# A minibinder against the N-terminal domain of GspE

The binder covers a mostly helical surface on the N-terminal domain of GspE, a bacterial type II secretion protein. One side offers arginines, a glutamine and a tryptophan; the other is an oily stretch of methionine, phenylalanine and leucine.

Target sequence: MDSPGQGLPVGKGIAMSVRLGEILVARGLLSESQRGRILEAQKSSGRPFGVLAEQMFGLSPRDVEQAWAEQFAHEAERIDPTAVVPEPQALACIERRQAWQFRVLPMRFEHGELVMATDAVSLPRAMRFAGWRVGAPCWFVIADPEPLSTALRTFYPMPGFQPGQLQALLRQAMN

Starting binder sequence: MLSKIQIFLKGMYLSGSEDAEKVAEEMIKEGASKKIIDQFYYFYEQLSEEQKKQLKKLAKKLFK

Predicted structure:
């Protein structure tokens, strides 16, 4: 019997054991036999699938994290970040470099959790950043890449920077 | 200006590593200013995945 209620990040609890294992098998990181053995061990221990995969079969924590991020992005709530105005106190939780480096847009606090938008490609990096830098529990919602960039330009602008000259120089260097 | 391009190419090269959290630290060790690092992420993270792939390929070729 798993115990998914308390303390688990949203998304991980919803689709944890079956779908995570399927992703790991599809990536060639587990066999079907190994997945079945983990599921049996989970029934008796109640421990999360990813932890058992690491302990029983030596999967790297990064590979497990990537699989979780893929599952989360597939199942996660989606938003249009250009249609919602972030709370100022959420925006203040991170610096402009961090918003762009990790492609995260803090949106609001809900029930003591910081809700952040990111795109699916950036999610693994965004989750790691949130884990070591943000002091509050975080929950992610998924945006399309260009709307996310538009919102980031609005709320974390870089005034005075003219990228066109740089793009032209890089084009010349690439020829 | 040439210094900024060298820093951006270095950042693109480093962004191909799994240790992306250390990219800014490595750029600082190479002499990049905070302003130039901020501008790098503002520029680079607006690129499409295809554009990123092309620039990373160029950076790997130049830093071989």
């Amino acid at each position: 019997m798993d115990s998914p209620g308390q303390g688990l990040p949203v998304g991980k609890g919803i689709a944890m054991s079956v779908r995570l294992g399927e992703i790991l098998v599809a990536r060639g990181l587990l066999s079907e036999s190994q997945r079945g053995r983990i599921l049996e061990a989970q029934k008796s221990s109640g421990r999360p699938f990813g932890v058992l995969a690491e302990q029983m079969f030596g999967l790297s924590p990064r590979d497990v994290e990537q699989a979780w991020a893929e599952q989360f992005a597939h199942e996660a709530e989606r938003i249009d970040p250009t249609a919602v105005v972030p709370e100022p106190q959420a925006l203040a939780c991170i610096e402009r470099r961090q918003a762009w480096q990790f492609r995260v847009l803090p949106m609001r606090f809900e029930h003591g959790e910081l809700v952040m938008a990111t795109d699916a490609v950036s999610l693994p990096r965004a989750m790691r950043f949130a884990g070591w830098r943000v002091g509050a529990p975080c929950w992610f919602v998924i945006a399309d890449p260009e709307p996310l960039s538009t919102a980031l330009r609005t709320f974390y602008p870089m005034p005075g920077f003219q990228p066109g000259q740089l793009q032209a120089l890089l084009r010349q260097a690439m020829n | 200006m040439l210094s900024k391009i060298q820093i951006f190419l270095k950042g693109m090269y480093l962004s191909g590593s799994e240790d992306a959290e250390k990219v800014a630290e490595e750029m600082i060790k190479e002499g990049a200013s905070k302003k130039i690092i901020d501008q790098f992420y503002y520029f680079y993270e607006q690129l499409s995945e295809e554009q990123k792939k092309q620039l990373k390929k160029l950076a790997k070729k130049l830093f071989k």

All structures and binding effects described here are computed, and none is measured. The binder has 64 residues in four helices, with helix 3 making most of the contacts. Every substitution is in the binder, and each variant is built from and compared with the current lead, initially the starting sequence.

## Helices 2 and 3 against the target

Variant 1 is p.Glu21Asn/p.Phe43Tyr. Binder Glu21 in helix 2 rests against target Phe102, while Phe43 in helix 3 meets target Phe161, Leu166, Gln167 and Leu170. The variant ranks lower, and its position on the target is uncertain. Losing a negative charge or adding a hydroxyl beside the leucines could each be responsible.

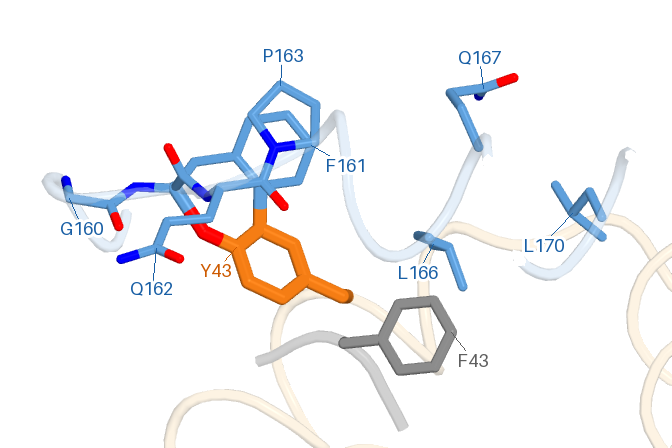
Binder p.Phe43Tyr near target Phe161, Leu166 and Leu170, with the old side chain gray, the new one orange and target residues blue. Throughout, dashed lines are the polar contacts of just the one model drawn; the description keeps to bonds found in a majority of the models.

Variant 2, p.Asp38Glu/p.Gln39Ser, changes helix 3 neighbors that both touch target Met158, with Gln39 also reaching Phe161. The pair is predicted to diminish binding. No reliable complex emerges, but a longer acid may fit poorly, or serine may be too short to cover these nonpolar residues.

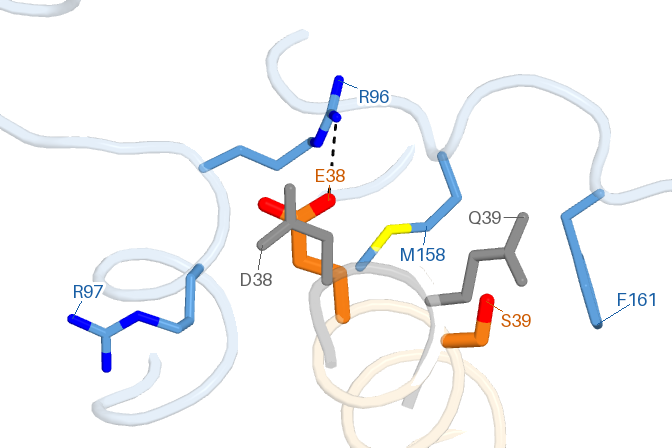
Binder p.Asp38Glu/p.Gln39Ser with target Arg96, Arg97, Met158 and Phe161.

Variant 3 carries only p.Glu21Lys, reversing the charge of the binder residue beside target Phe102. It is predicted to bind more weakly. Its placement is unresolved, though repulsion from nearby target arginines such as Arg128 is a plausible cause.

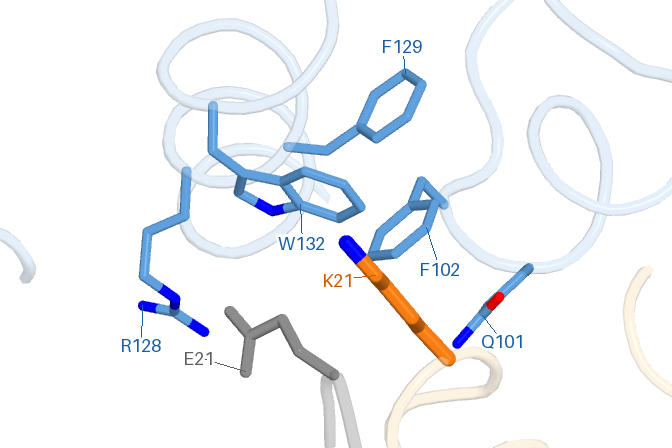
Binder p.Glu21Lys, laid onto the earlier pose, near target Gln101, Phe102 and Arg128.

## The rim and the Trp100 region

Variant 4 is p.Ile36Glu/p.Leu55Val. Binder Ile36 in helix 3 has no lasting target contact, and Leu55 in helix 4 only grazes target Met174. The result is a large predicted gain, making this the current lead.

Neither new residue holds a steady contact. Elsewhere, binder Glu21 gains a hydrogen bond to target Gln101, and Asp38 forms a salt bridge with target Arg97. Binder Lys34 also comes near that like-charged arginine, and Phe8 leaves target Leu166. The benefit seems indirect, perhaps from altered helix packing or a more negative binder, and cannot be assigned to either substitution.

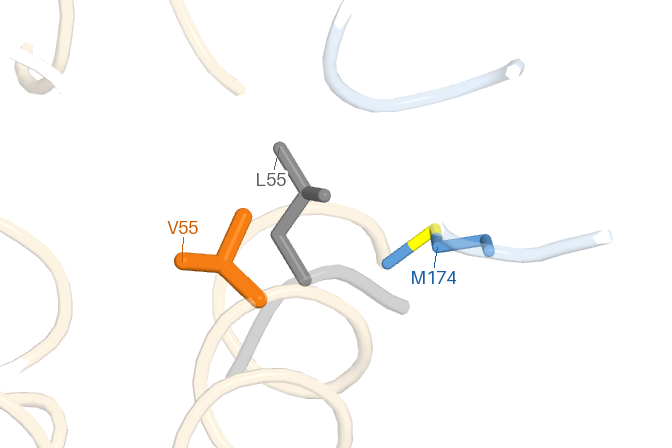
Binder p.Leu55Val beside target Met174.

In variant 5, p.Phe43Glu replaces the ring that now sits against target Phe161 and Leu166. Predicted binding is essentially unchanged, so the lead stands. The binder shifts, and Glu43 keeps both contacts while hydrogen bonding to the backbone of target Gly164 and Gln167. Helix 1 finds new contacts, but the bond from binder Glu21 to target Gln101 disappears. These changes may roughly cancel.

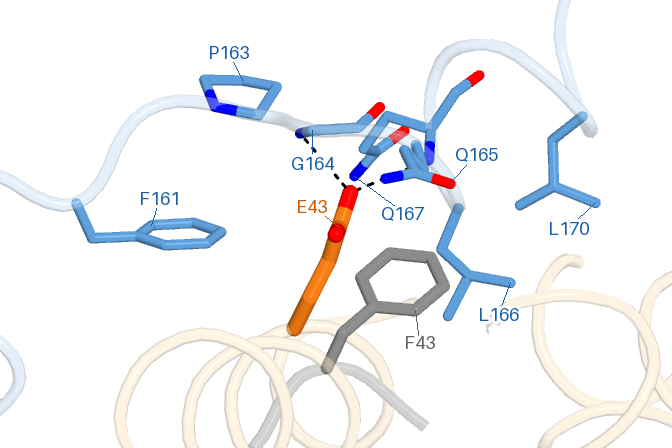
Binder p.Phe43Glu among target Phe161, Gly164, Leu166 and Gln167.

Variant 6 is p.Glu45Ser, in helix 3. Binder Glu45 lies against target Trp100 and Arg103, forms a backbone hydrogen bond with Arg103 and makes a salt bridge with Arg125. The substitution is predicted to boost binding and joins the lead.

Ser45 gives up the salt bridge, keeps the Arg103 contacts and adds a hydrogen bond to the backbone of target Trp100. A small polar side chain probably fits better this close to the target's main chain. In the new lead, binder Glu21 pairs with target Arg125.

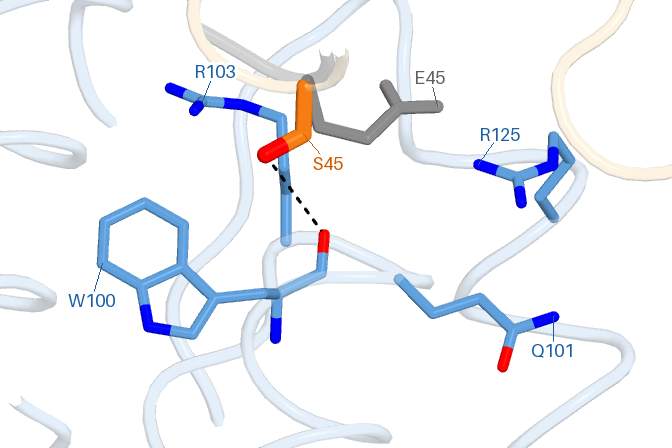
Binder p.Glu45Ser with target Trp100, Arg103 and Arg125.

## The Arg97 face and the leucine patch

Variant 7 combines p.Glu21Ala/p.Tyr41Lys. Binder Glu21 bonds to target Gln101 and Arg125; Tyr41 in helix 3 lies against target Arg97, Trp100 and Gln101 and hydrogen bonds to the glutamine. This variant ranks far lower, with no dependable binding mode. Alanine cannot make the acid's bonds, and lysine trades a broad ring for a positive charge near Arg97, so both may contribute.

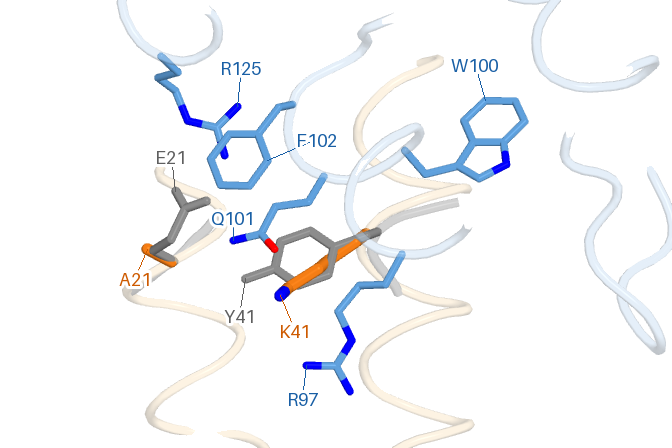
Binder p.Glu21Ala/p.Tyr41Lys, laid onto the earlier pose, with target Arg97, Trp100, Gln101 and Arg125.

Variant 8 is p.Asp38Trp/p.Leu47Tyr/p.Gln51Trp. Binder Asp38 pairs with target Arg97 and touches Met158. Leu47, in the loop after helix 3, meets target Leu166 and Leu170, and Gln51 in helix 4 also touches Leu170. A large predicted loss follows, and the binder cannot be placed reliably. The added rings may crowd the interface, and tryptophan cannot maintain the salt bridge.

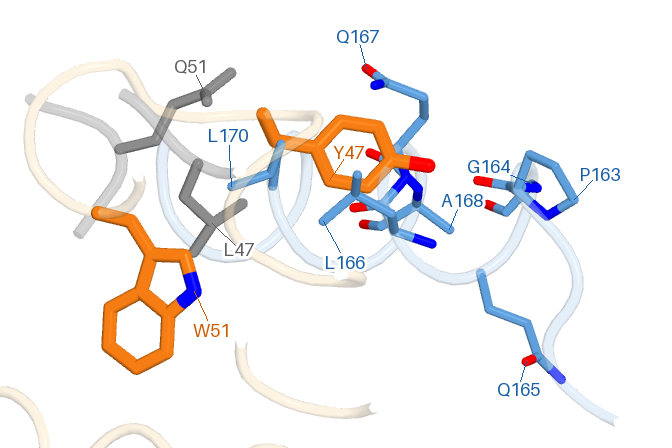
Binder p.Leu47Tyr/p.Gln51Trp, laid onto the earlier pose, near target Leu166 and Leu170.

Variant 9, p.Met1Leu/p.Glu21Gln, alters the binder's first residue, which touches target Gln165 and Ala168, and the acid bonded to target Gln101 and Arg125. It ranks lower than the current lead. Leu1 still finds the target, at Ala168 and Leu169, whereas Gln21 has no persistent partner. Since glutamine is nearly the same shape as glutamate, the missing charge is the likelier cause, though it is not isolated here.

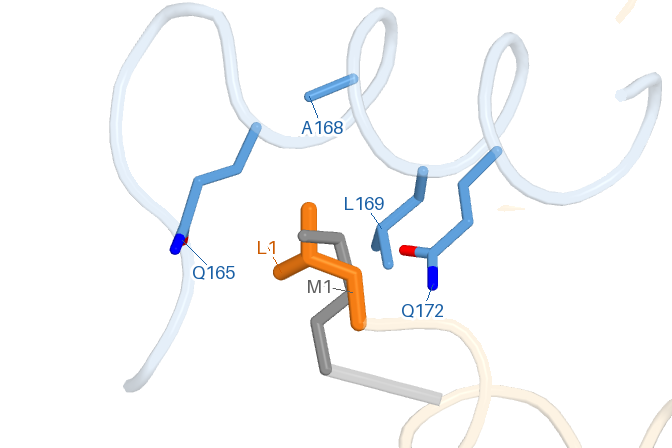
Binder p.Met1Leu with target Gln165, Ala168 and Leu169.

Variant 10 is p.Lys34Glu/p.Gln54Glu. Binder Lys34 in helix 3 brushes target Arg97, and Gln54 in helix 4 lightly touches target Ala173 and Met174. The ranking stays about level, and neither substitution is kept. Glu34 makes a salt bridge and a backbone hydrogen bond with Arg97, while Glu54 settles against Met174. The extra ion pair may add little because it is exposed to water and binder Asp38 already serves that arginine.

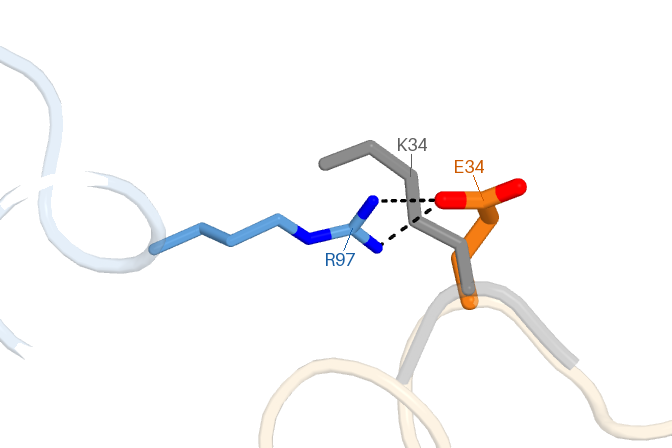
Binder p.Lys34Glu beside target Arg97.

## The central side chains of helix 3

Variant 11 is p.Phe43Tyr/p.Gln54Arg. In the current lead, binder Phe43 contacts target Phe161, Leu166 and Leu169, and Gln54 skims target Ala173 and Met174. The variant is predicted to bind much more weakly, and its orientation is uncertain. Tyr43 has now appeared in two unfavorable pairs. Because glutamate is tolerated there, a longer rigid side chain is a better suspect than polarity alone, although Arg54 may also matter.

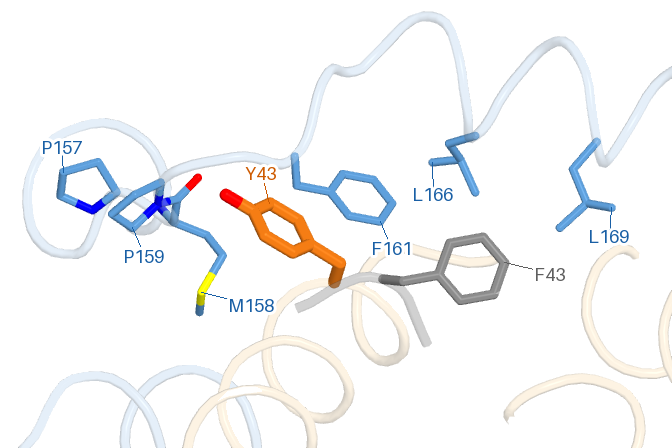
Binder p.Phe43Tyr, laid onto the earlier pose, near target Phe161, Leu166 and Leu169.

Variant 12 carries p.Lys4Arg/p.Tyr41Ile/p.Phe43Leu. Binder Lys4 in helix 1 bonds to the backbone of target Gly160 and touches Gln165. Tyr41 covers target Arg97, Trp100 and Gln101, and Phe43 covers Phe161, Leu166 and Leu169. Together the substitutions are predicted to diminish binding sharply, leaving no well-defined complex. Isoleucine and leucine remain hydrophobic but lack flat faces, and Ile41 cannot supply tyrosine's side-chain hydrogen bond, which may explain part of the loss.

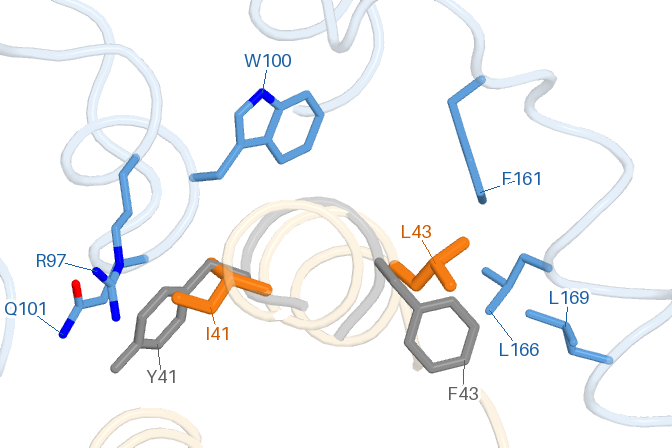
Binder p.Tyr41Ile/p.Phe43Leu with target Arg97, Trp100, Gln101, Phe161 and Leu166.

Variant 13 is p.Asp38Gln/p.Ser45Leu/p.Gln51Ile. Binder Asp38 engages target Arg97 and Met158, Ser45 bonds to target Trp100 and Arg103, and Gln51 touches target Leu170. It ranks far below the lead, with no trustworthy placement. Gln38 removes the charge facing Arg97, and Leu45 adds nonpolar bulk where a small hydroxyl meets the target backbone; either could be costly.

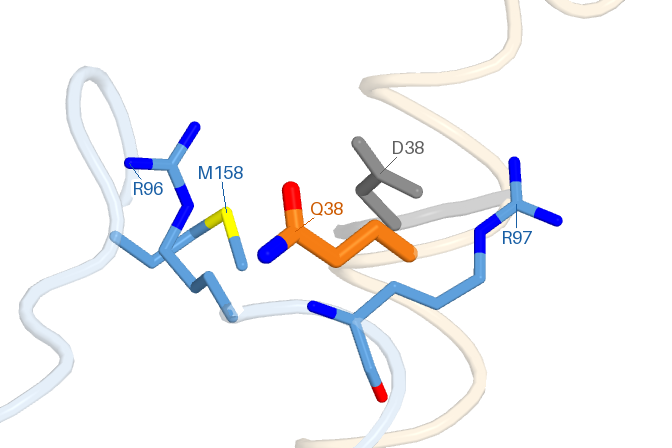
Binder p.Asp38Gln, laid onto the earlier pose, near target Arg96, Arg97 and Met158.

Variant 14, p.Asp38Glu/p.Tyr41Asn, changes the binder acid paired with target Arg97 and the ring spanning target Arg97, Trp100 and Gln101. The predicted loss is large, and the docking is unresolved. Asparagine can hydrogen bond but offers little of tyrosine's surface. Glu38 preserves the charge, yet both variants containing it rank lower, so length may matter too.

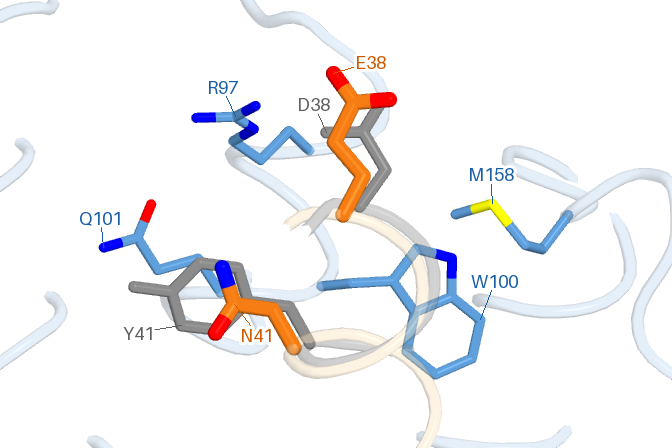
Binder p.Asp38Glu/p.Tyr41Asn, laid onto the earlier pose, with target Arg97, Trp100, Gln101 and Met158.

## Helix 2 and the Met158 loop

Variant 15 is p.Glu21Asp/p.Gln39Glu/p.Leu62Ile. Binder Glu21 bonds to target Gln101 and Arg125, Gln39 touches target Met158, and Leu62 in helix 4 makes no regular target contact. The variant is predicted to bind more tightly and becomes the current lead.

Asp21 retains both bonds with a shorter, less flexible side chain. Glu39 reaches target Phe161 as well as Met158, and Ile62 stays off the interface. Binder Ile5, Leu9 and Gln54 gain contacts with target Gln165, Leu169 and Ala173, respectively. Some others lapse, including the bond from Ser45 to target Trp100, so that bond seems dispensable. A better overall fit is plausible, but no single substitution can take the credit.

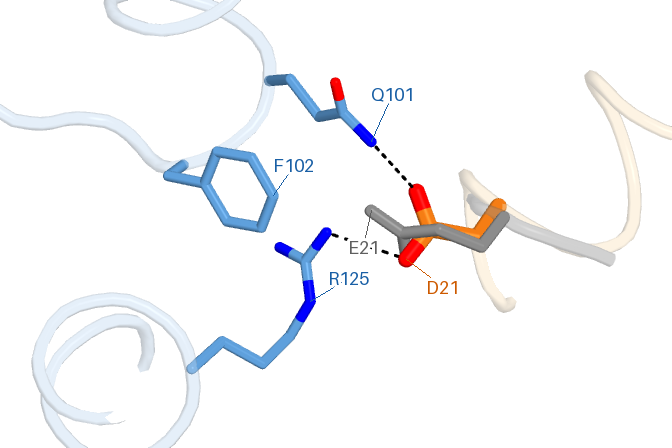
Binder p.Glu21Asp with target Gln101, Phe102 and Arg125.

Variant 16 makes one substitution, p.Met27Leu, at a helix 2 position with no sustained target contact. It ranks much lower. Leu27 does not engage the target either, but the binder moves: Asp38 trades its packing against target Arg97 for Trp100, Ile5 moves from target Gln165 to Ala173, and Leu9 leaves target Leu169. Branched leucine may disturb how the binder's own helices fit together, though the contacts do not establish this.

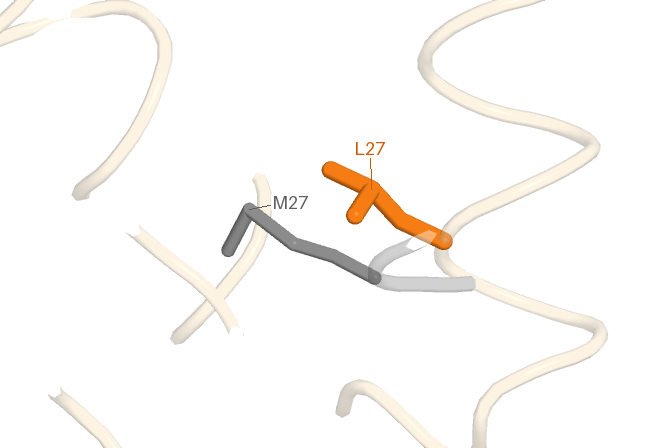
Binder p.Met27Leu, with no target residue close enough to be drawn.

Variant 17 is p.Glu39Ser/p.Glu50Lys. Binder Glu39 lies across target Met158 and Phe161, and Glu50 in helix 4 only just reaches target Met174. Predicted binding is greatly diminished. Ser39 instead hydrogen bonds to the backbone of target Pro159, Lys50 has no steady partner, and the binder shifts. Tyr41 loses target Trp100, and helix 1 loses its Ile5 and Leu9 contacts, despite new ones elsewhere. Reduced coverage of the loop and a more positive binder are both possible causes.

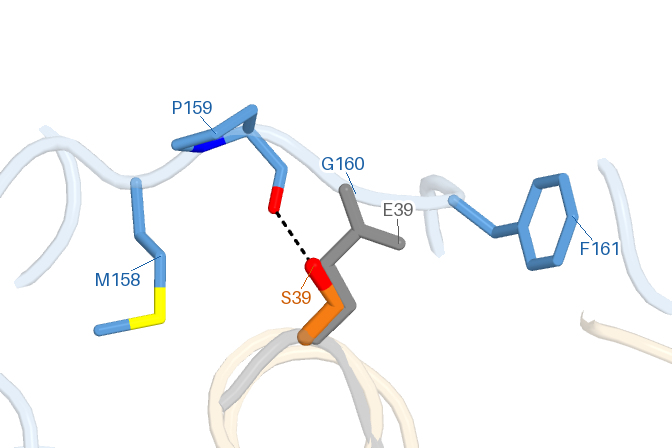
Binder p.Glu39Ser with target Met158, Pro159 and Phe161.

## What this surface asks of a binder

The best design is variant 15, which carries p.Glu21Asp/p.Ile36Glu/p.Gln39Glu/p.Glu45Ser/p.Leu55Val/p.Leu62Ile. It ranks far higher than the start, and its interface is predicted with confidence.

Final binder sequence: MLSKIQIFLKGMYLSGSEDADKVAEEMIKEGASKKEIDEFYYFYSQLSEEQKKQVKKLAKKIFK

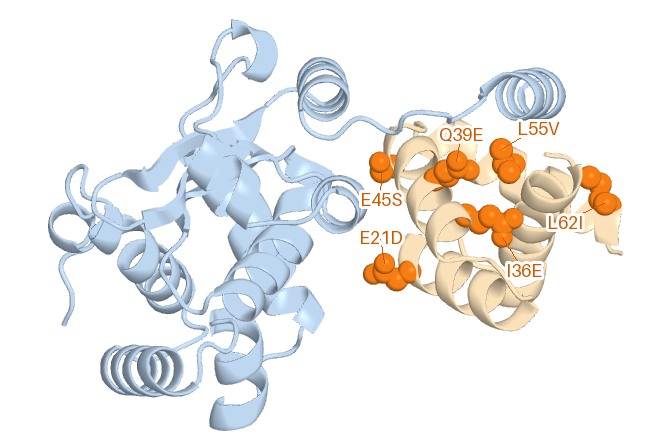
The final complex, with the target pale blue, the binder pale orange and side chains that differ from the start shown as orange spheres.

The predictions favor a binder that holds the target's arginine-rich side with well-placed acids: aspartate or glutamate at 21 for target Gln101 and Arg125, and aspartate at 38 for Arg97. They favor tyrosine at 41 across target Arg97, Trp100 and Gln101, and a small serine at 45 beside Arg103. Binder Tyr42 and Gln46 also cover target Trp100, with Gln46 bonding to Arg153, but neither is varied here.

On the oily side, the models favor a side chain at 39 long enough to reach target Met158 and Phe161. Phenylalanine suits position 43, although glutamate ranks similarly in a shifted pose. Binder Phe8, Leu9, Leu47 and Leu58 provide nonpolar cover for target Leu169 and Leu170.

The clearest predicted liabilities, each seen alone, are lysine at 21 and leucine in place of Met27, the latter showing that positions outside the interface can matter. Combined substitutions also argue, less directly, against neutral residues at 21, replacing Asp38 or Tyr41, serine at 39, tyrosine at 43, and added bulk at 45, 47 and 51.